The surface that this binder covered was mostly helical, with a methionine beside a short run of glycines and charged side chains around the edge. It belonged to a glutaredoxin family protein from Macrococcus, and the binder was a 73-residue minibinder.

Target sequence: MTNKLPILFTTKSCTQCQALKAQLALNNIEVEIVDAEEHPIKAAEYEVGFKVPHLVAENGDRFIGGGEGMRYISEKLGGKR

Starting binder sequence: MEEEAKKELSALFDDEEDVEVAYELLVEHGKIEEFVKKFKELMKKYGISDVGEINDEFAAELFAFLTEIIANS

Modelled complex:
């Protein structure tokens, strides 16, 4: 498959991650969800660090933290003029 | 109103970068007043009189609302 999904790195205790996941789903924005504690090697490969939510977009842009996560959603939906 | 919104966002986010991004989004979407009104509604709901007293449940509900208004504008 040549189309790449954005990847949202989360942890189980991350309440902002859960809210972002919910809004992504409600708006039909497909993302791959990766628990960084369950998949530490993948998190290290993407240089996720300690802060979640951490979204790596299709083009490699990073949205680190709840505020930037909301920016991602805004940009994804804003293209629907 | 802008100082009030930033104070409230600072209670929600520990990181100044998140506060700045969230504030910029509220400005861009014209939702500053709506956010401030919701914050006050949640203070009444949770029986809180001081911005510094918000708890995890308050914060989760507020963040979900914030994400929703940004997504739906």
């Amino acid at each position: 498959m040549t189309n790449k999904l954005p990847i949202l790195f989360t942890t189980k205790s991350c309440t902002q991650c859960q809210a972002l996941k919910a809004q992504l789903a409600l708006n039909n924005i497909e993302v791959e969800i990766v628990d960084a504690e369950e998949h530490p090697i993948k998190a290290a490969e993407y240089e996720v660090g300690f802060k979640v939510p951490h979204l790596v977009a299709e083009n490699g842009d990073r949205f680190i933290g709840g505020g930037e996560g909301m920016r991602y959603i805004s940009e994804k939906l804003g293209g629907k003029r | 109103m802008e100082e009030e919104a930033k104070k409230e966002l600072s209670a929600l986010f520990d990181d100044e970068e998140d506060v700045e991004v969230a504030y910029e989004l509220l400005v861009e979407h014209g939702k500053i007043e709506e956010f401030v009104k919701k914050f006050k509604e949640l203070m009444k709901k949770y029986g809180i009189s001081d911005v510094g007293e918000i708890n995890d449940e308050f914060a989760a509900e507020l963040f979900a609302f914030l994400t929703e208004i940004i997504a739906n504008s």

All structures and binding changes described here were computed, and none was measured at the bench. In the starting model, the binder's helix 2 lay along target G67, E68, M70 and R71, while its helix 4 reached from target Q16 and Q23 across to M70 and S74. Each candidate was made from the best design so far, called the parent, and compared with it.

The first candidate, L25R, changed a helix 2 leucine that rested against target M70 and R71. Bearing this mutation, the binder was predicted to bind far less strongly. It could no longer be placed reliably on the target, so there were no new contacts to read. A positive charge was probably unwelcome beside a nonpolar methionine and another arginine.

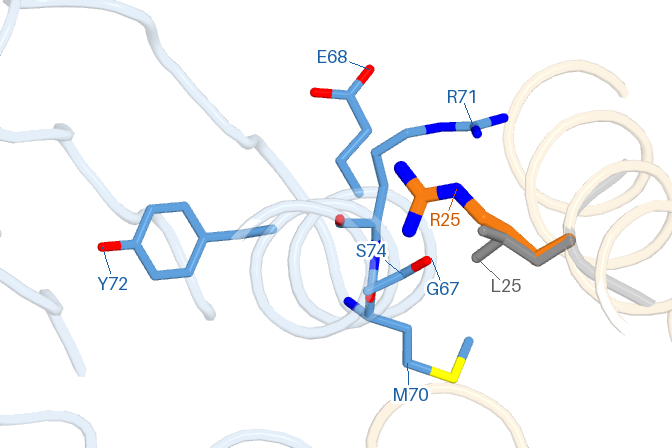
L25R laid onto the parent's pose near target M70 and R71, with the old side chain in gray, the new one in orange and target residues in blue. In every panel, a dashed line is a polar contact in that particular model; a bond that most other predictions lack is treated as absent in the text.

L12F enlarged a leucine in the binder's helix 1 that only grazed target Q16. The predicted result was a loss of binding. The phenylalanine leaned on Q16 and formed a backbone hydrogen bond with it, and binder I70 gained contact with target M70. These additions did not explain the loss, a reminder that more contact need not mean a better interface.

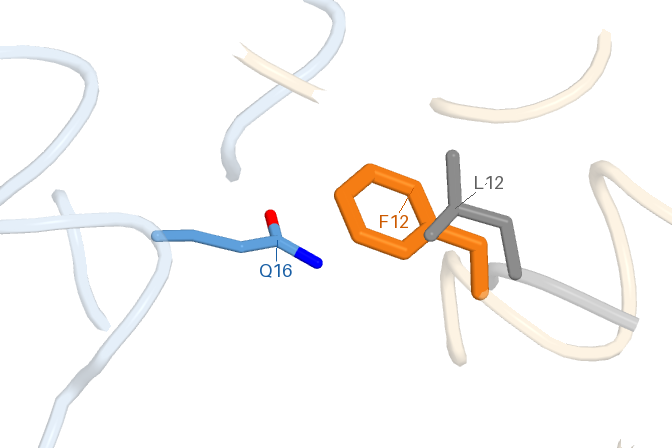
L12F beside target Q16.

L25F put an aromatic ring in place of the leucine lying against target M70 and R71. This variant was expected to bind far less tightly than the parent. No dependable arrangement of the complex emerged. Since phenylalanine is also hydrophobic, the position seemed to need leucine's size and shape as well as its nonpolar character.

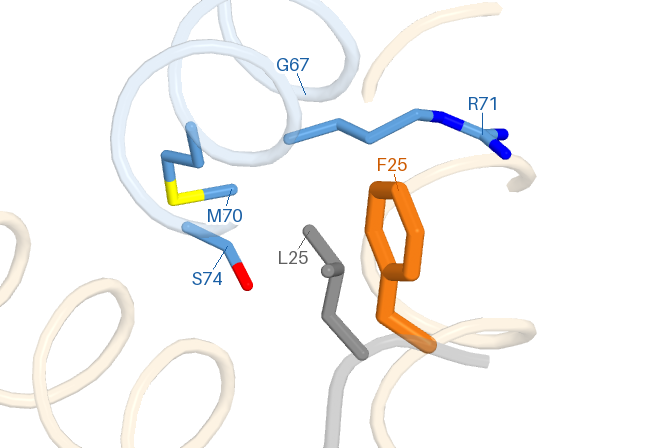
L25F with target G67, M70, R71 and S74.

A22S added a hydroxyl to a helix 2 alanine at the fringe of target M70. The variant's modelled grip was tighter than before, and it became the parent. The serine only brushed target G67 and M70, while binder A71, over on helix 4, came to rest on target Q23. A subtle change in the binder's seating may have helped, but the serine's own contacts offered no clear reason.

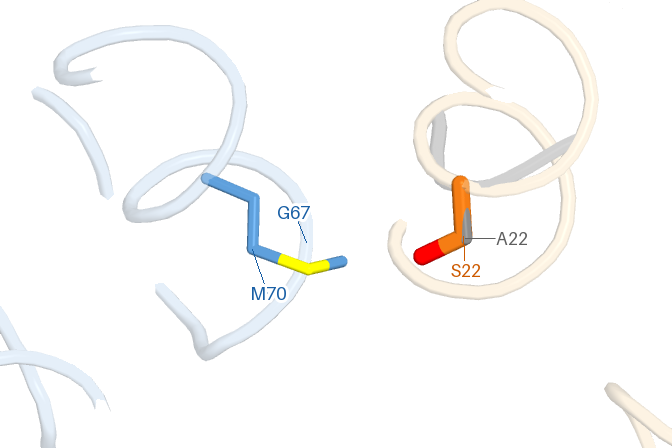
A22S near target G67 and M70.

L66M exchanged a helix 4 leucine that sat against target M70. With this mutation added, the binder was predicted to bind more strongly, and A22S+L66M became the parent. The new methionine touched the same target residue. Its unbranched, flexible chain plausibly fitted around M70 more comfortably while keeping the contact nonpolar.

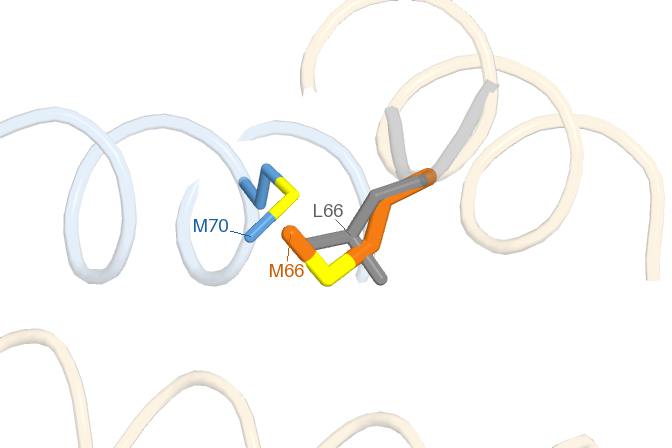
L66M beside target M70.

F63M replaced the helix 4 ring that spanned target Q16, A19, L20, G66 and M70. The computed verdict was a large loss. Methionine kept most of those neighbours but missed L20. Binder F13 gained contact with target Q16, but binder A60 and A71 parted from target T15 and Q23, respectively. The broad ring probably filled this patch and steadied helix 4 in a way that a slender chain could not.

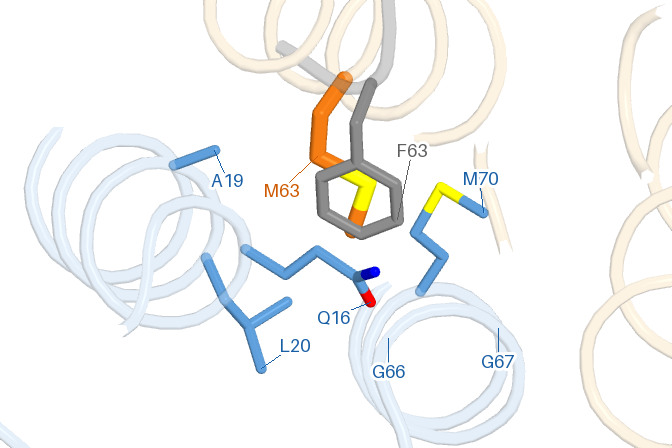
F63M among target Q16, A19, L20, G66 and M70.

A71G removed the binder methyl group that lay on target Q23. This variant was predicted to bind much less tightly than the parent. Glycine made only glancing contact with target Q23, N27, I73 and L77. Losing the methyl likely cost a useful contact, and glycine's flexibility may also have loosened the end of helix 4.

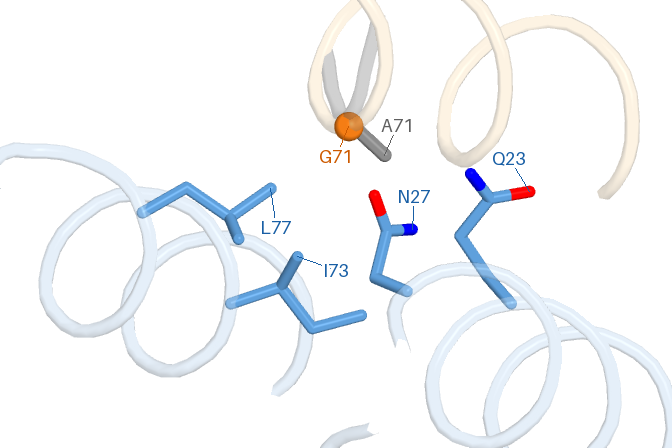
A71G near target Q23, N27, I73 and L77.

T67I made a helix 4 threonine, in contact with target Q23 and M70, larger and fully nonpolar. The predicted grip was far looser than before. Isoleucine kept both partners and also reached target A19 and L20, but binder A60 and A71 lost their hold on target T15 and Q23. The extra bulk may have propped the helix away from the surface on either side.

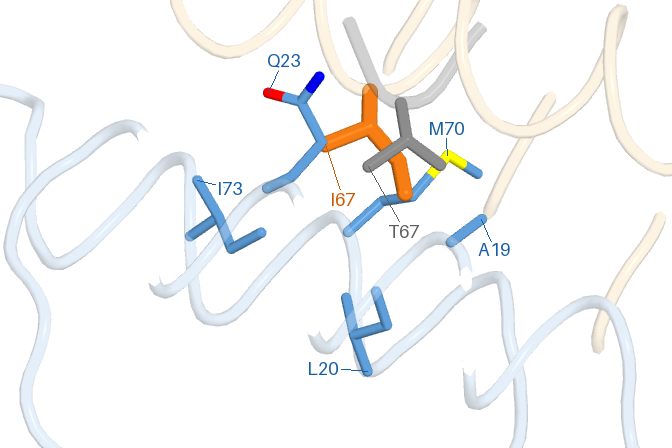
T67I with target A19, L20, Q23 and M70.

E17D shortened a helix 2 glutamate that sat near another negative charge, target E68. Carrying this mutation, the binder was computed to bind with about the same strength, and the parent was kept. The aspartate had no consistent contact with the target. Escaping the like charge brought no evident benefit, which suggested that the repulsion had cost little.

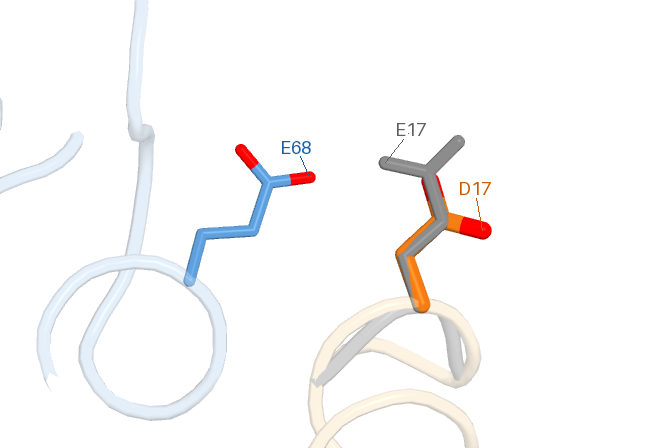
E17D and target E68.

L25Q placed a neutral, polar amide where the binder's leucine met target M70 and R71. The prediction was a heavy loss of binding. The binder found no well-defined position on the target. Even without a charge, a polar group appeared to be a poor substitute for leucine against the methionine and the hydrocarbon stem of the arginine.

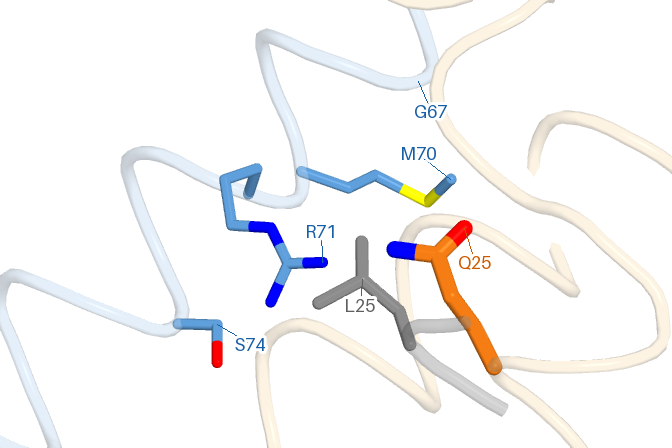
L25Q laid onto the parent's pose, with target G67, M70, R71 and S74.

A71Y introduced a large aromatic side chain at the binder alanine touching target Q23. The variant was modelled as binding far less tightly than the parent. Tyrosine lay across target M70, I73, S74 and L77 and hydrogen-bonded to the M70 backbone. Binder F13 and D18 also gained contacts, but the salt bridge from binder D15 to target K51 disappeared, as did the hydrogen bond from binder H29 to target S74. Making room for the ring probably shifted the binder at the expense of those pairings.

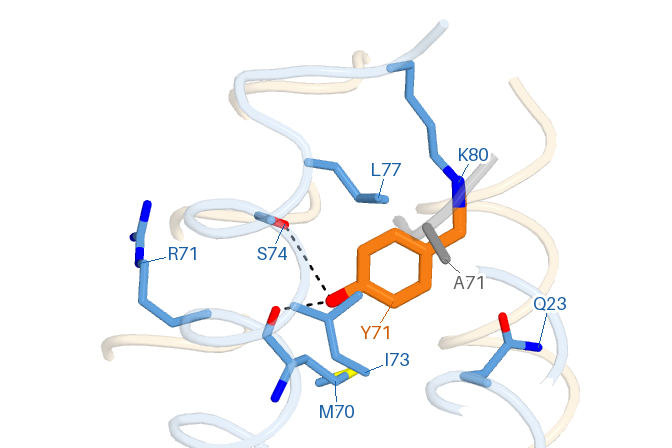
A71Y among target Q23, M70, I73, S74 and L77.

E68Q neutralized the binder's own E68, a helix 4 residue that scarcely reached target Q23. The expected grip was about as tight as before, and the mutation was not carried forward. Glutamine remained just as peripheral, although binder A71 slipped off Q23. The charge here seemed unimportant, and losing the A71 contact was apparently not always costly.

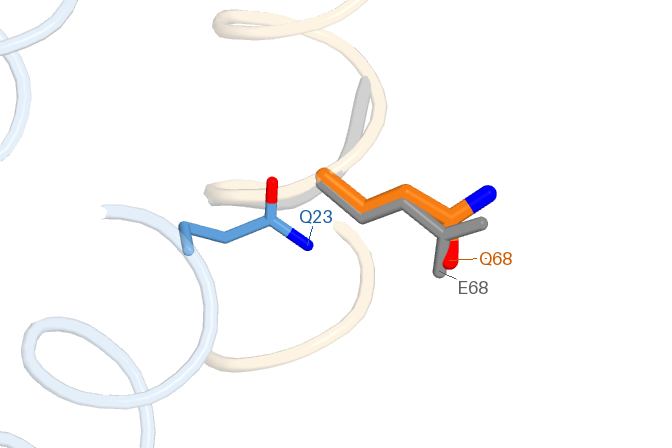
Binder mutation E68Q beside target Q23.

M66Y swapped the binder methionine resting on target M70 for tyrosine. With this mutation, the binder was predicted to bind less strongly. Tyrosine still met M70, and binder L12, F13 and D18 picked up contacts. However, binder F63 lost target M70, binder V21 lost target G67, and binder A60 lost target T15. The rigid ring likely disturbed neighbouring packing that both leucine and methionine had allowed.

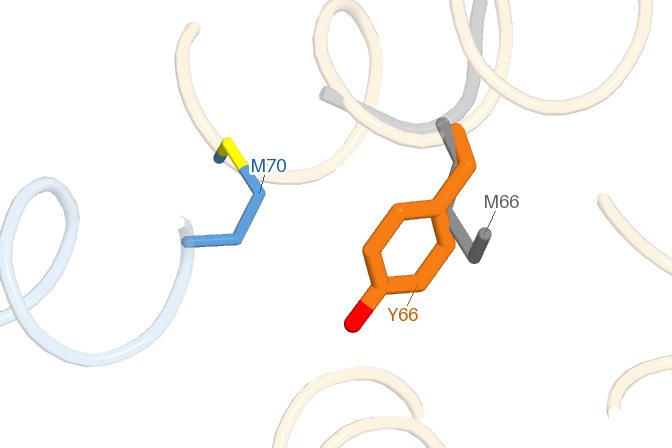
M66Y next to target M70.

A71W put tryptophan in place of the binder alanine lying on target Q23. The computed outcome was a large loss. The indole kept Q23 and spread over target M70, I73, S74 and L77, with further contacts gained by binder D18 and V21. Yet binder E24 and E28 lost their salt bridges to target R71, and binder H29 lost its hydrogen bond to target S74. As with tyrosine, bulk here seemed to buy local contact by disrupting polar interactions elsewhere.

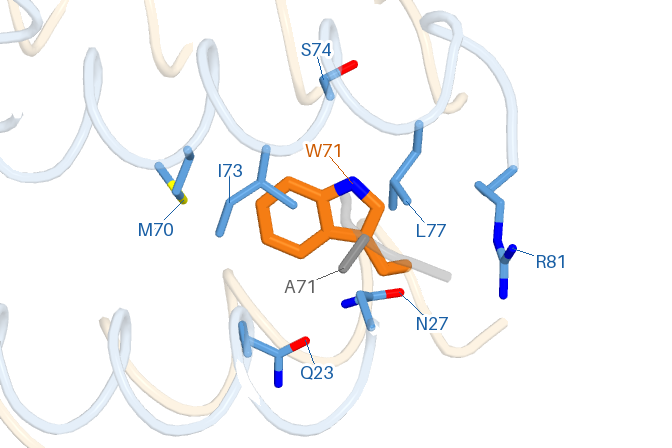
A71W among target Q23, M70, I73, S74 and L77.

S22V set a branched, nonpolar side chain where the binder's serine skimmed target G67 and M70. This variant was expected to bind much less tightly than the parent. Valine pressed more fully on both residues, but binder D18 lost its contact with target G65 and its hydrogen bond to the G67 backbone, and binder A60 left target T15. Glycines let a partner approach the backbone closely, and valine probably obstructed an approach that alanine and serine permitted.

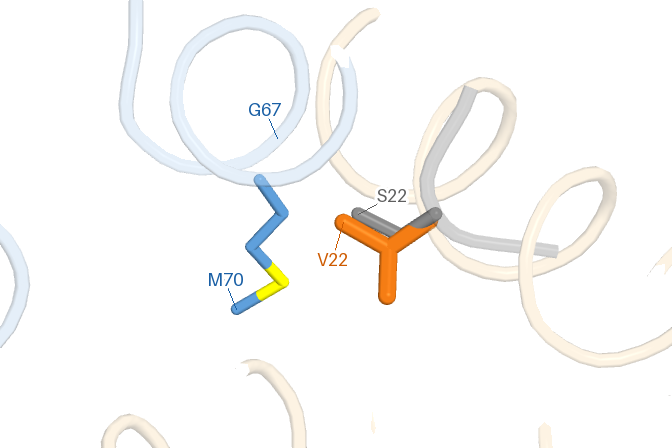
S22V near target G67 and M70.

L25E brought a negative charge to the binder position lying against target M70 and R71. The modelled grip was far looser than before. No trustworthy placement was found, so nothing supported a salt bridge to R71. Any attraction to the arginine was presumably outweighed by losing leucine's packing and partly burying a carboxylate.

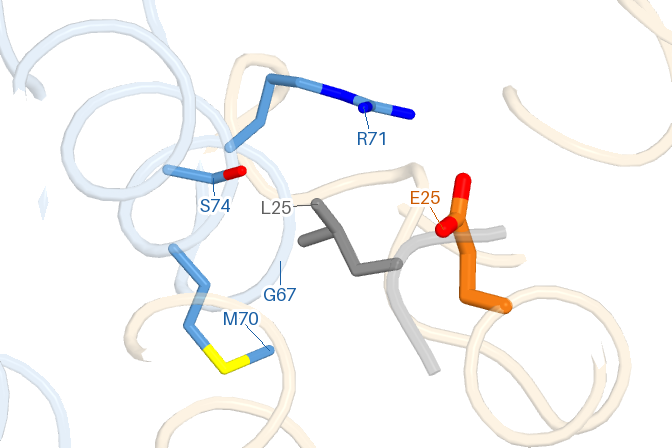
L25E laid onto the parent's pose, with target G67, M70, R71 and S74.

F63I substituted a branched aliphatic chain for the binder ring covering target Q16, A19, L20, G66 and M70. Bearing this mutation, the binder was predicted to bind far less strongly. Isoleucine reached only Q16 and A19. Binder F13 gained target Q16, but binder A60 and A71 lost their contacts, and the salt bridge from binder E28 to target R71 broke. Together with F63M, this suggested that hydrophobicity could not replace the ring's reach and flat shape.

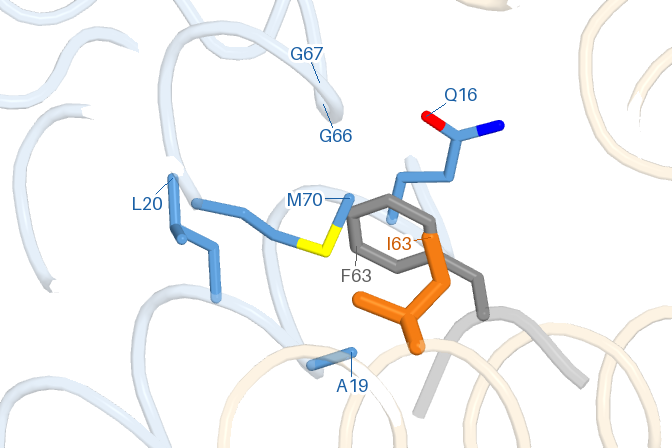
F63I among target Q16, A19, L20, G66 and M70.

The best design overall was A22S+L66M. It was predicted to bind far better than the starting design, and its interface was modelled with confidence.

Final binder sequence: MEEEAKKELSALFDDEEDVEVSYELLVEHGKIEEFVKKFKELMKKYGISDVGEINDEFAAELFAFMTEIIANS

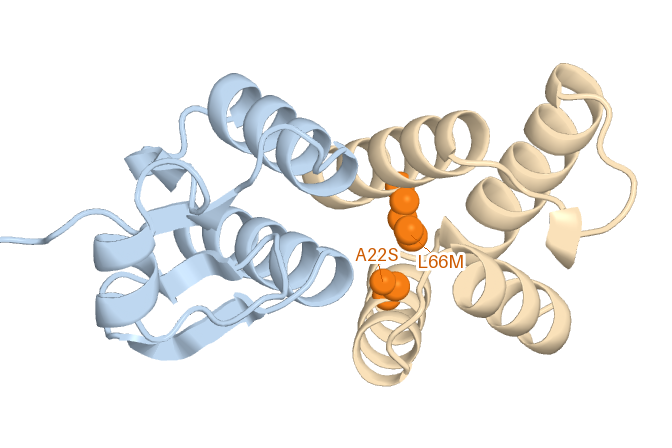
The final complex, with the target in pale blue, the binder in pale orange and the side chains of A22S+L66M as orange spheres.

Taken together, the predictions favored a closely fitted nonpolar core around target M70. On the binder, that meant leucine at 25 against target M70 and R71, phenylalanine at 63 reaching from target Q16 and L20 to M70, and flexible methionine at 66. Where the proteins came close, modest side chains did best: serine at binder position 22, threonine at 67 and alanine at 71.

Around that core, the favored design kept salt bridges from binder D15 and D18 to target K51 and from binder E24 and E28 to target R71. It also kept hydrogen bonds from binder D18 to the target G67 backbone and from binder H29 to target S74. These binder residues were never mutated, so their value was only inferred, while conservative changes at binder 17 and 68 made little difference. The predictions argued against charged, polar or aromatic replacements at binder 25, removing the ring at 63, glycine at 71, and extra bulk at 22, 66, 67 or 71, which tended to add some contacts while displacing others.